The starting design was a 69-residue minibinder that laid two helices against a bacterial B3/B4 tRNA-binding domain-containing protein. Every structure and every shift in binding described here came from computation, not experiment.

The target sequence was: MFEILHFRKSEKILSNKNLLEDVQATMQYIDDVLTGALYTRELLRMALDEMDWTGDIDSMRIIENRRYMYKGVKRGVAIDGNVSAYEYILEGLVRLQIGYDKRRIEAGILIVNSKRSDKSPLGTTADLIKAEIETLYPTIHLPVAVCLISTGEPILFDEEGNPYGSVSVSKDDNPAVEKATQG

The binder began as: SIEEQLKKAKKELKKLKKKFNVDVDETYKKIKKNGSDDEDIAAFKAFARKGMRPIVKLNNKIQQLQQQL

Computed backbone of the complex, before any changes:
């Protein structure tokens, strides 16, 4: 399941660019692929590529001649975000705001994982996003659509509850990979 | 019936996602052991794309069946 929250007239901007249906279809594709998946960070990037959000290398740069890149750009709108925890919302918003201030993008789309694991007592909700964006005004003021998805736990067990394989996640090695093992 | 087809499709989707996760995990571990050169990364991406497509197709079928209820 996914939800799209529009701020600062982002819905009108996306509609004027004929992107509103593209964003809906993109979020549906992401929800289909990432729910219950392993390697959600890698799969997110491939899903964005499949939905034609990969522009040329220069259009993807947040700052000209720097290595900071959006995950996707289409018709002057950047799509970015992290399917990790709530605390990455500020980083994503700042990355989008920078490109907006430099006139590289006209609006942003931020993908946020509202529920990553059933074991997490805290999730990102629509109310928390609204409060965050209100608190960050005027520093964060760009037209932005925040797209909430819930990936949930990876589907790793058969009907008898046996694990298919083992996946380990290390904070030091790769923060993009997550596995919940229950047995 | 539509309800029987929907139940079958949802069960098939779960099975497909379980297999996809296992196959992706095996492929990722192979690349990590051998080091990640450009050929290995491209092979992983091609594999993952092939696995994503039938998942999306089956979800579209499930949505179509849900509309017929």

The binder's first helix lay mostly against target loops. Its Lys17, Lys18, Asn21 and Lys29 hydrogen-bonded to the target's backbone, while its Val24, Asp25 and Tyr28 gathered around target Tyr39. The second helix faced the target's helices, with binder Met52 on a hydrophobic patch and binder Arg49 and Arg53 paired with acidic side chains.

The first variant combined Tyr28→Trp with Asn59→Arg, and predicted binding was greatly reduced. Binder Tyr28 had rested against target Tyr39, and binder Asn59, on the second helix, against target Asp32. The variant could not be placed reliably on the target. Both replacements were larger, so crowding was plausible, but either could have been responsible.

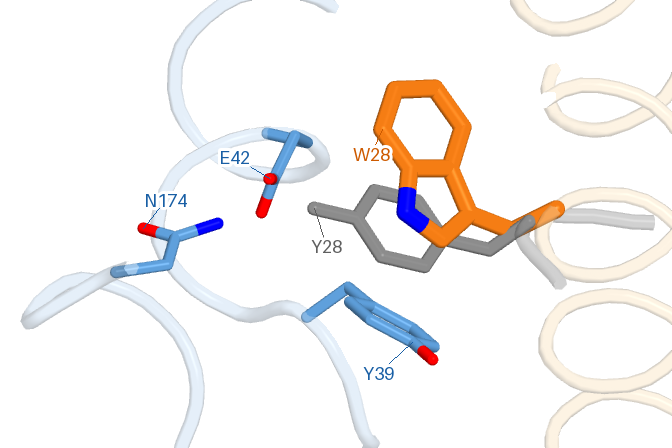
Tyr28→Trp is overlaid on the earlier pose, with the old side chain gray, the new one orange, and target Tyr39, Glu42 and Asn174 blue. The close-ups each come from a single predicted structure, whose polar contacts are dashed; only those that persist from model to model count as bonds in the text.

Asp25→Leu with Asn60→Lys ranked far worse than the start. Binder Asp25 had hydrogen-bonded to target Tyr39 and lain against target Leu38 and Val167, whereas binder Asn60 only grazed target Asp32. No trustworthy pose emerged. Leucine cannot make that hydrogen bond, which made it the likelier culprit.

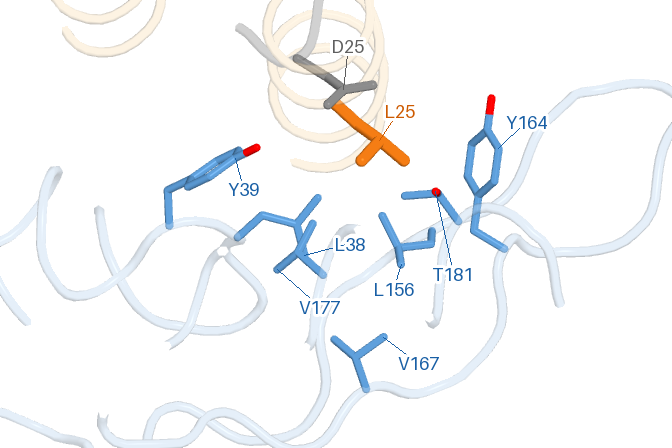
Asp25→Leu is shown among target residues including Leu38, Tyr39 and Val167.

Lys15→Tyr, on the first helix, was predicted to weaken binding. The lysine had no lasting contact with the target. The tyrosine reached target Phe157, while binder Asp25 lost touch with target Val167. That exchange did not clearly explain the decline, but it showed that a new aromatic contact need not improve a design.

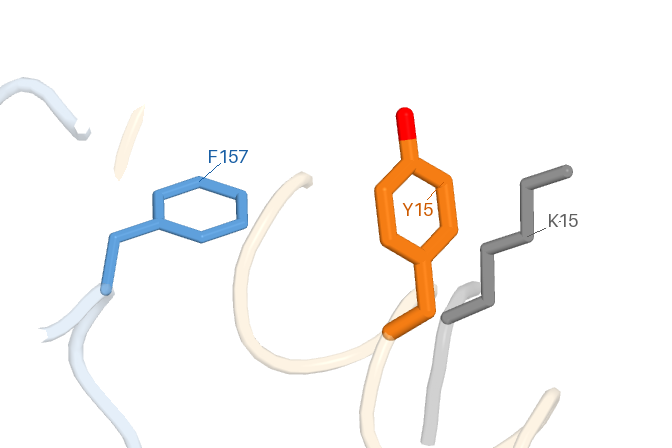
Lys15→Tyr appears beside target Phe157.

With Lys18→Phe and Asn59→Asp, the design was much less likely to bind, by the model. Binder Lys18 had lain among target Ile155, Phe157, Asp158 and Tyr164, hydrogen-bonding to the Phe157 backbone. A rigid ring may have fitted that loop poorly, or the new aspartate may have repelled target Asp32. The pose was too uncertain to check either idea.

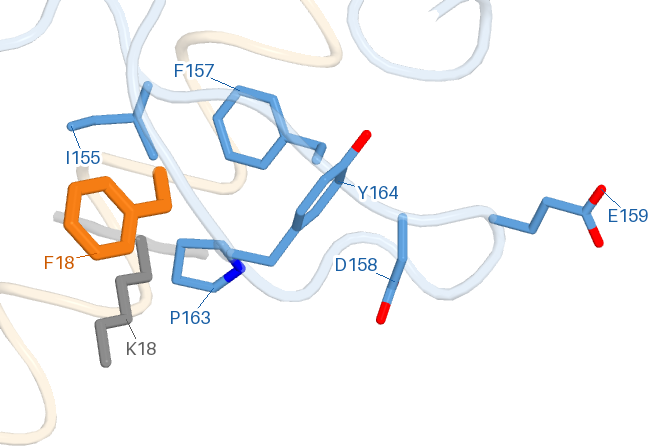
Lys18→Phe is drawn with target residues including Ile155, Phe157, Asp158 and Tyr164.

Next came Asn21→Met and Lys29→Ser, which sharply reduced predicted binding. Binder Asn21 had hydrogen-bonded to the backbone of target Gly36, Leu38 and Ile155, bridging separate loops, and binder Lys29 had reached the backbone of target Ser166. Methionine lacks the amide and serine is much shorter than lysine, so either might explain why no dependable pose was found.

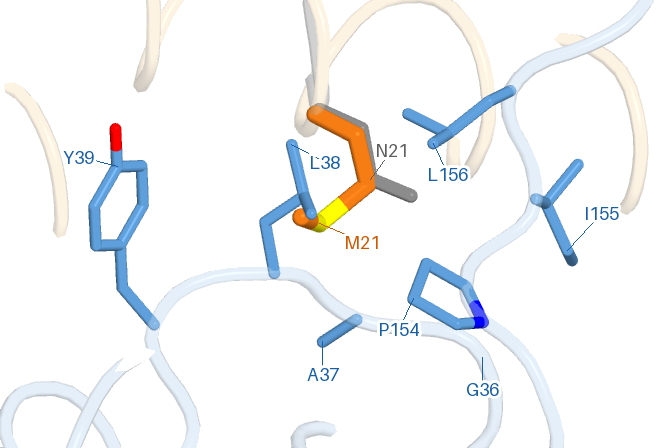
Asn21→Met is superimposed on the earlier pose near target Gly36, Ala37, Leu38 and Ile155.

The variant carrying Asn21→Tyr and Ile55→Val ranked far below the start. Its placement was uncertain too. Binder Ile55 had only brushed target Asp32, so suspicion fell on losing Asn21, whose compact amide can both donate and accept hydrogen bonds. Neither mutation was isolated, however.

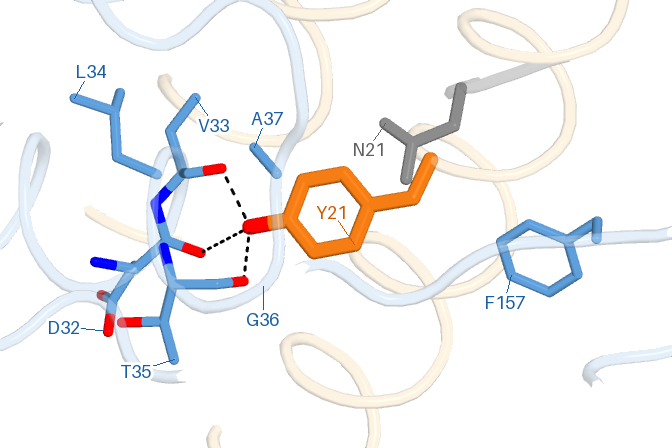
Asn21→Tyr is shown with target Asp32 through Ala37 and Phe157.

Pairing Tyr28→Phe with Ile55→Val was predicted to weaken binding severely. The binder lost just a hydroxyl from the ring beside target Tyr39 and one carbon near target Asp32, yet it no longer settled convincingly on the target. The earlier contacts did not explain so large an effect, and Ile55→Val could not be assumed harmless.

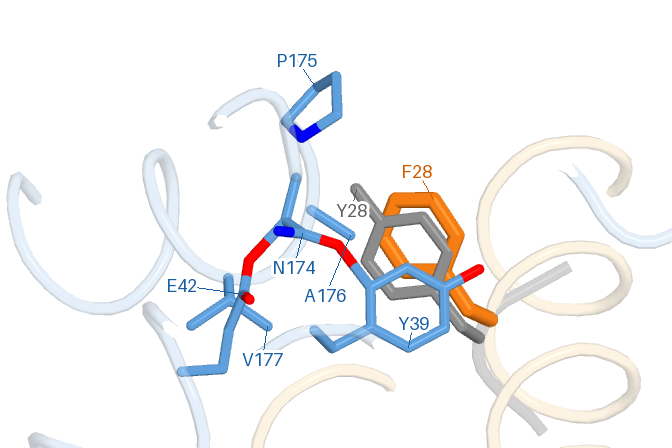
Tyr28→Phe appears with target Tyr39, Glu42 and Asn174 through Val177.

Asp25→Phe, made alone, greatly reduced predicted binding. There was no reliable pose, and here one mutation was accountable. As with leucine at this position, a hydrophobic group had replaced the hydrogen-bond partner of target Tyr39. The site seemed to prefer a small polar side chain, despite having target Leu38 and Val167 nearby.

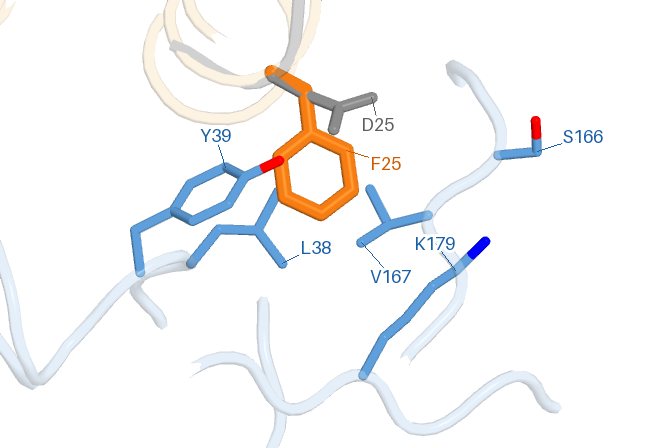
Asp25→Phe is laid over the earlier pose beside target Leu38, Tyr39 and Val167.

Two second-helix mutations, Lys45→Met and Val56→Glu, together ranked far worse. Binder Lys45 had leaned on target Met46, and binder Val56 on target Tyr29. The new contacts could not be established. Putting a carboxylate against an aromatic ring, on an already acidic surface, looked the more costly choice, though the methionine may have contributed.

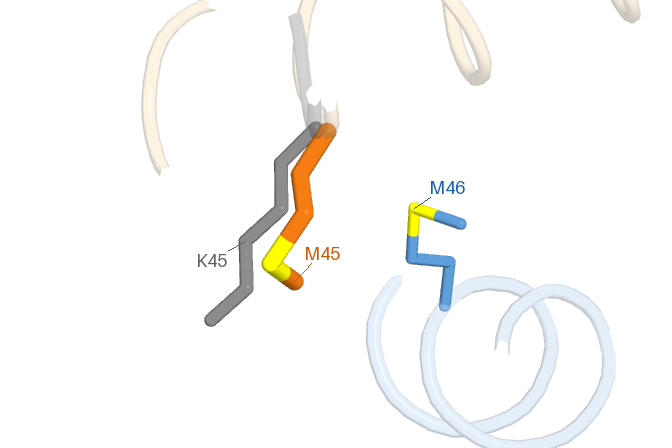
Lys45→Met is placed on the earlier pose next to target Met46.

Lys14→Leu left predicted binding essentially unchanged. The lysine, on the first helix, had scarcely reached target Ile155, and the leucine settled against it. Meanwhile, binder Lys18 lost contact with target Asp158, and binder Asp25 with target Val167. The gain may have been small or offset, and the starting design remained the running best.

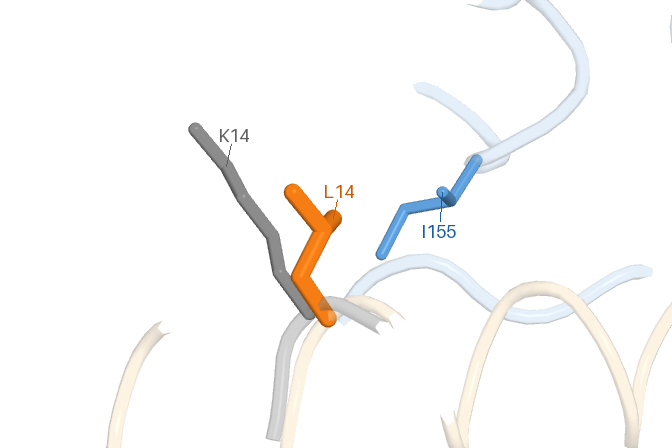
Lys14→Leu is shown beside target Ile155.

Arg49→Lys with Asn59→Ser improved predicted binding, and this variant became the running best. Binder Lys49 kept the arginine's salt bridges to target Asp49 and Glu50, and now lay against target Met46 and Asp49 as well as Glu50. Binder Ser59 still touched target Asp32. The slimmer lysine may have fitted better, or the small, neutral serine may have suited a spot where arginine and aspartate had accompanied steep declines. The contact between binder Asp25 and target Val167 vanished here too, suggesting it was dispensable.

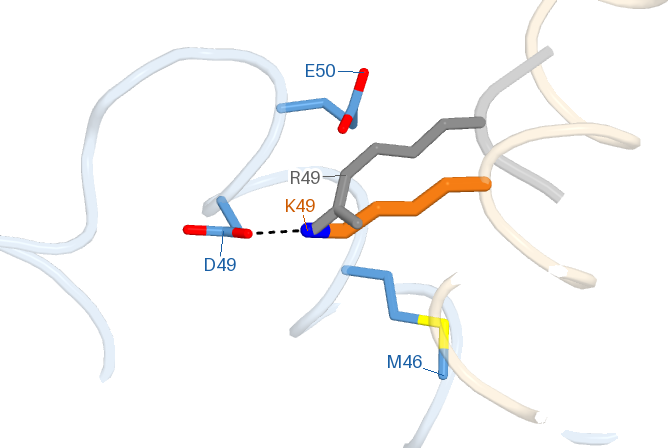
Binder Arg49→Lys is drawn with target Met46, Asp49 and Glu50.

On that new background, Ile41→Lys and Phe44→Leu made binding less likely, by the model. On the binder's second helix, neither residue at position 41 engaged the target consistently, and both phenylalanine and leucine at position 44 touched target Met46. The contacts therefore left the decline unexplained, and neither mutation was kept.

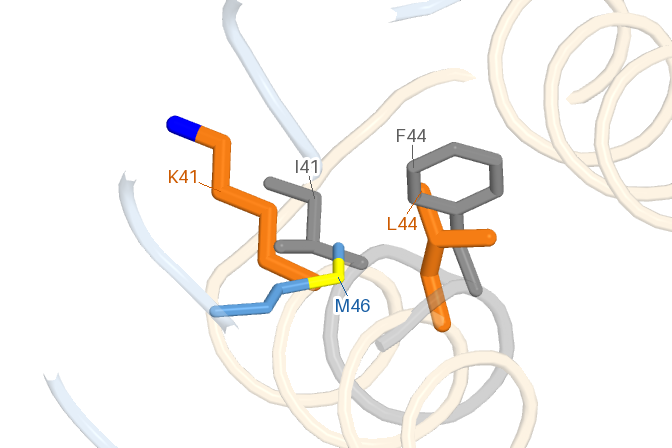
Phe44→Leu and Ile41→Lys appear with target Met46.

Lys17→Leu together with Ile55→Val ranked far worse than the running best. Binder Lys17 had hydrogen-bonded to the backbone of target Asp32 and Thr35 while lying along target Ile155, and binder Ile55 had skimmed target Asp32 and Val33. No convincing pose remained. Losing the lysine's amino group was a plausible cause, but the valine again clouded the comparison.

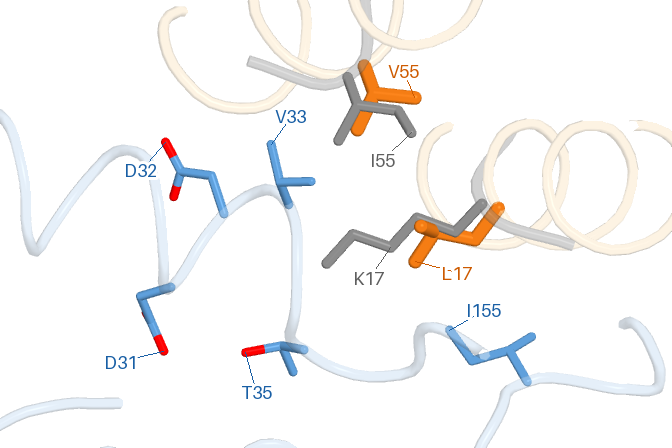
Lys17→Leu and Ile55→Val are overlaid on the earlier pose near target Asp32, Val33, Thr35 and Ile155.

Lys17→Gln by itself was predicted to weaken binding drastically. It too could not be positioned with confidence, so even a polar replacement did not suffice. The lysine had sat where a target helix gave way to a loop, and exposed carbonyls at such helix ends often welcome a positive charge. Its reach and charge probably both mattered.

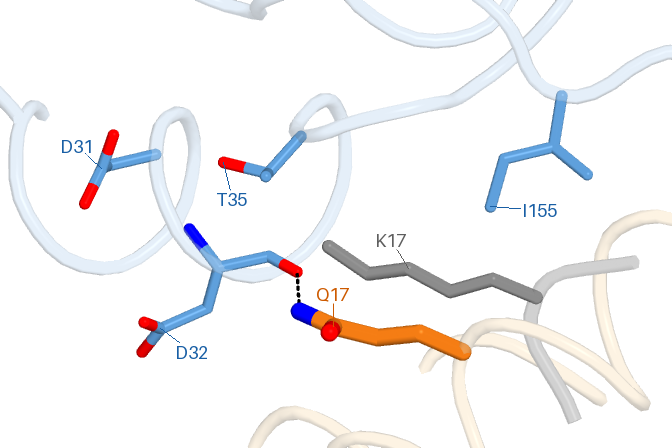
Lys17→Gln is shown with target Asp31, Asp32, Thr35 and Ile155.

After Lys14→Phe and Lys19→Pro, predicted binding fell steeply. In the running best, Lys14 touched target Ile155, while Lys19 had no stable partner. The variant's pose was unreliable. Proline lacks the backbone hydrogen that a helix uses for bonding, so it may have disrupted the first helix, although the bulky phenylalanine could not be cleared.

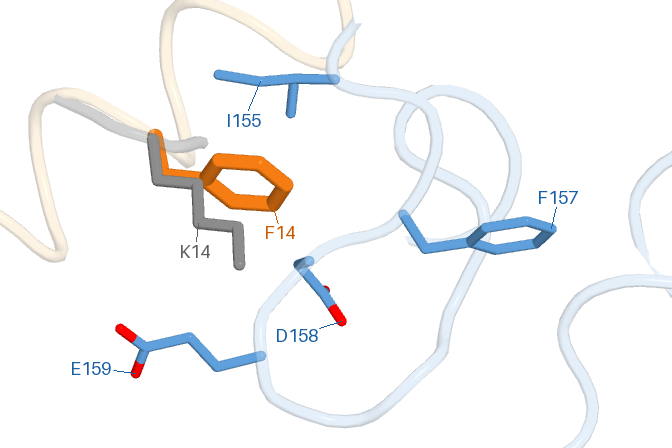
Lys14→Phe is set on the earlier pose beside target Ile155, Phe157, Asp158 and Glu159.

Gln63→Arg was predicted to strengthen binding and was carried forward. Near the end of the binder's second helix, the glutamine had by now only a glancing contact with target Gln28. The arginine lay against that residue and formed a salt bridge with target Asp32. The gain belonged to this mutation alone, probably because a long, positive side chain could reach the carboxylate.

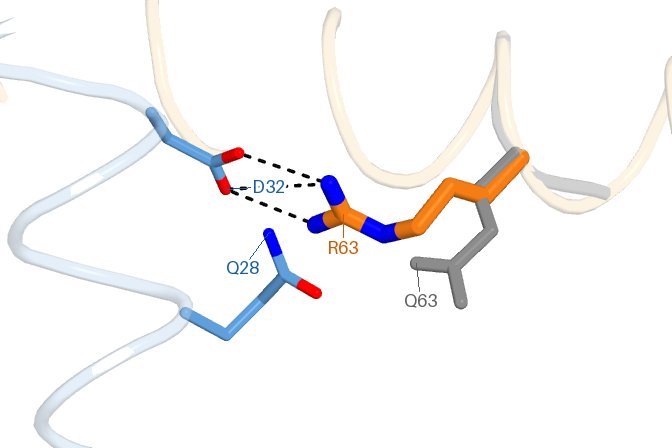
Gln63→Arg is shown with target Gln28 and Asp32, with the old binder superimposed on the new pose.

Lys18→Ala combined with Tyr28→Lys ranked better and became the running best. Binder Lys18 had been touching target Leu156, Phe157 and Asp158, whereas the alanine tucked against target Ile155 and Tyr164. Binder Lys28 gave up the tyrosine's contact with target Val177, kept target Tyr39, and formed salt bridges with target Glu42 and Asp173. Binder Lys45 also gained a salt bridge to target Asp49. Lysine offered a charge that tryptophan and phenylalanine had lacked at position 28, while alanine may have fitted the loop more easily than larger residues. Either or both could have driven the gain.

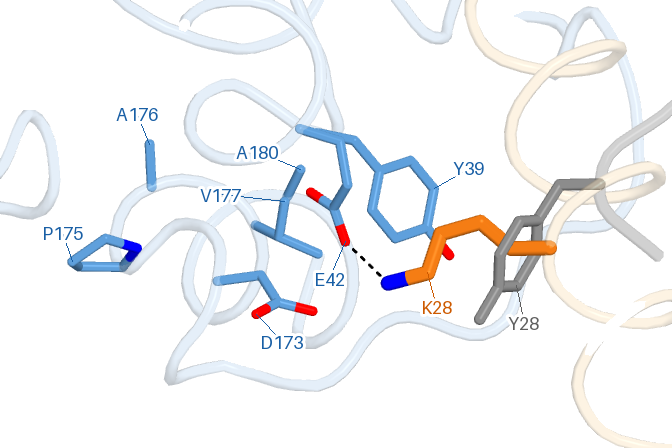
Tyr28→Lys appears among target residues including Tyr39, Glu42 and Asp173.

With Lys11→Gln and Lys19→Gln, predicted binding stayed about the same. Binder position 11 lost a faint contact with target Glu159, and the previously unengaged position 19 met target Phe157. Binder Lys14 gained target Pro163, and binder Ala18 traded target Tyr164 for Leu156 and Phe157. Binder Val22 and Asp25 lost target Tyr164 and Val167, respectively. The loop contacts seemed to rearrange without net benefit, and the variant was not kept.

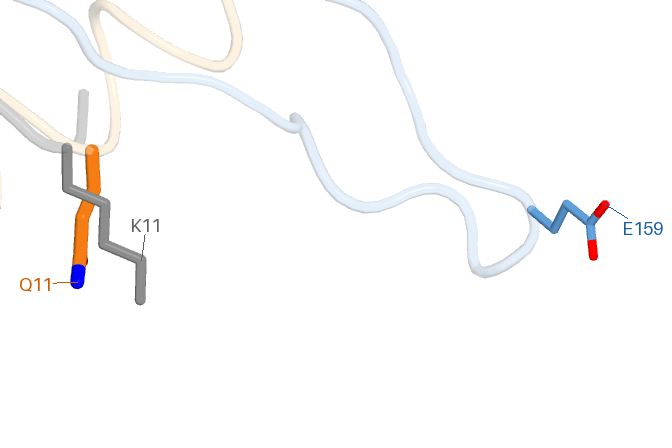
Lys11→Gln is drawn with target Glu159.

The best design overall thus carried Lys18→Ala, Tyr28→Lys, Arg49→Lys, Asn59→Ser and Gln63→Arg. It ranked far better than the start, and its interface was predicted with confidence.

Its sequence was: SIEEQLKKAKKELKKLKAKFNVDVDETKKKIKKNGSDDEDIAAFKAFAKKGMRPIVKLSNKIRQLQQQL

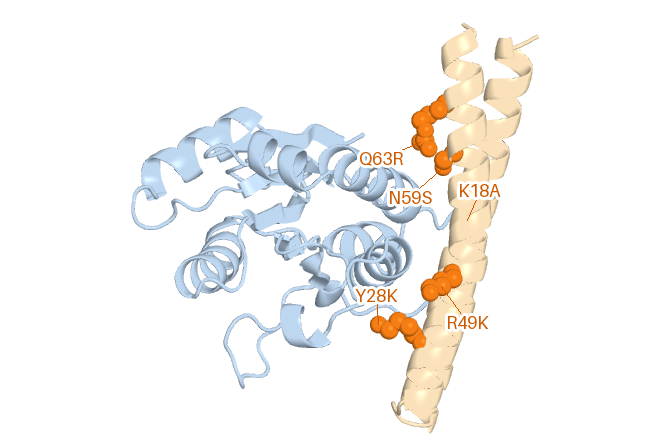
The whole final complex is shown with the target pale blue, the binder pale orange, and the side chains that differ from the start as orange spheres.

Against this target, the predictions favored a first helix that kept its polar anchors: Lys17 and Asn21 on the target's backbone, and Asp25 on target Tyr39. Single mutations supported Lys17 and Asp25, while the case for Asn21 rested on paired ones. The best design also retained hydrophobic packing from its Phe20, Ala48, Met52 and Val56 across target Tyr29, Val33, Leu43 and Met46, though this went largely untested.

Around that core, the predictions favored long, positive side chains within reach of target acids: binder Arg63 at Asp32, binder Lys28 at Glu42 and Asp173, and binder Lys45, Lys49 and Arg53 along Asp49 and Glu50. Small residues at binder positions 18 and 59 accompanied gains, but only Arg63 was shown to help on its own. The predictions argued against hydrophobic or aromatic replacements for the polar anchors and, more tentatively, against proline within the first helix, valine at binder position 55, and acidic side chains at binder positions 56 and 59.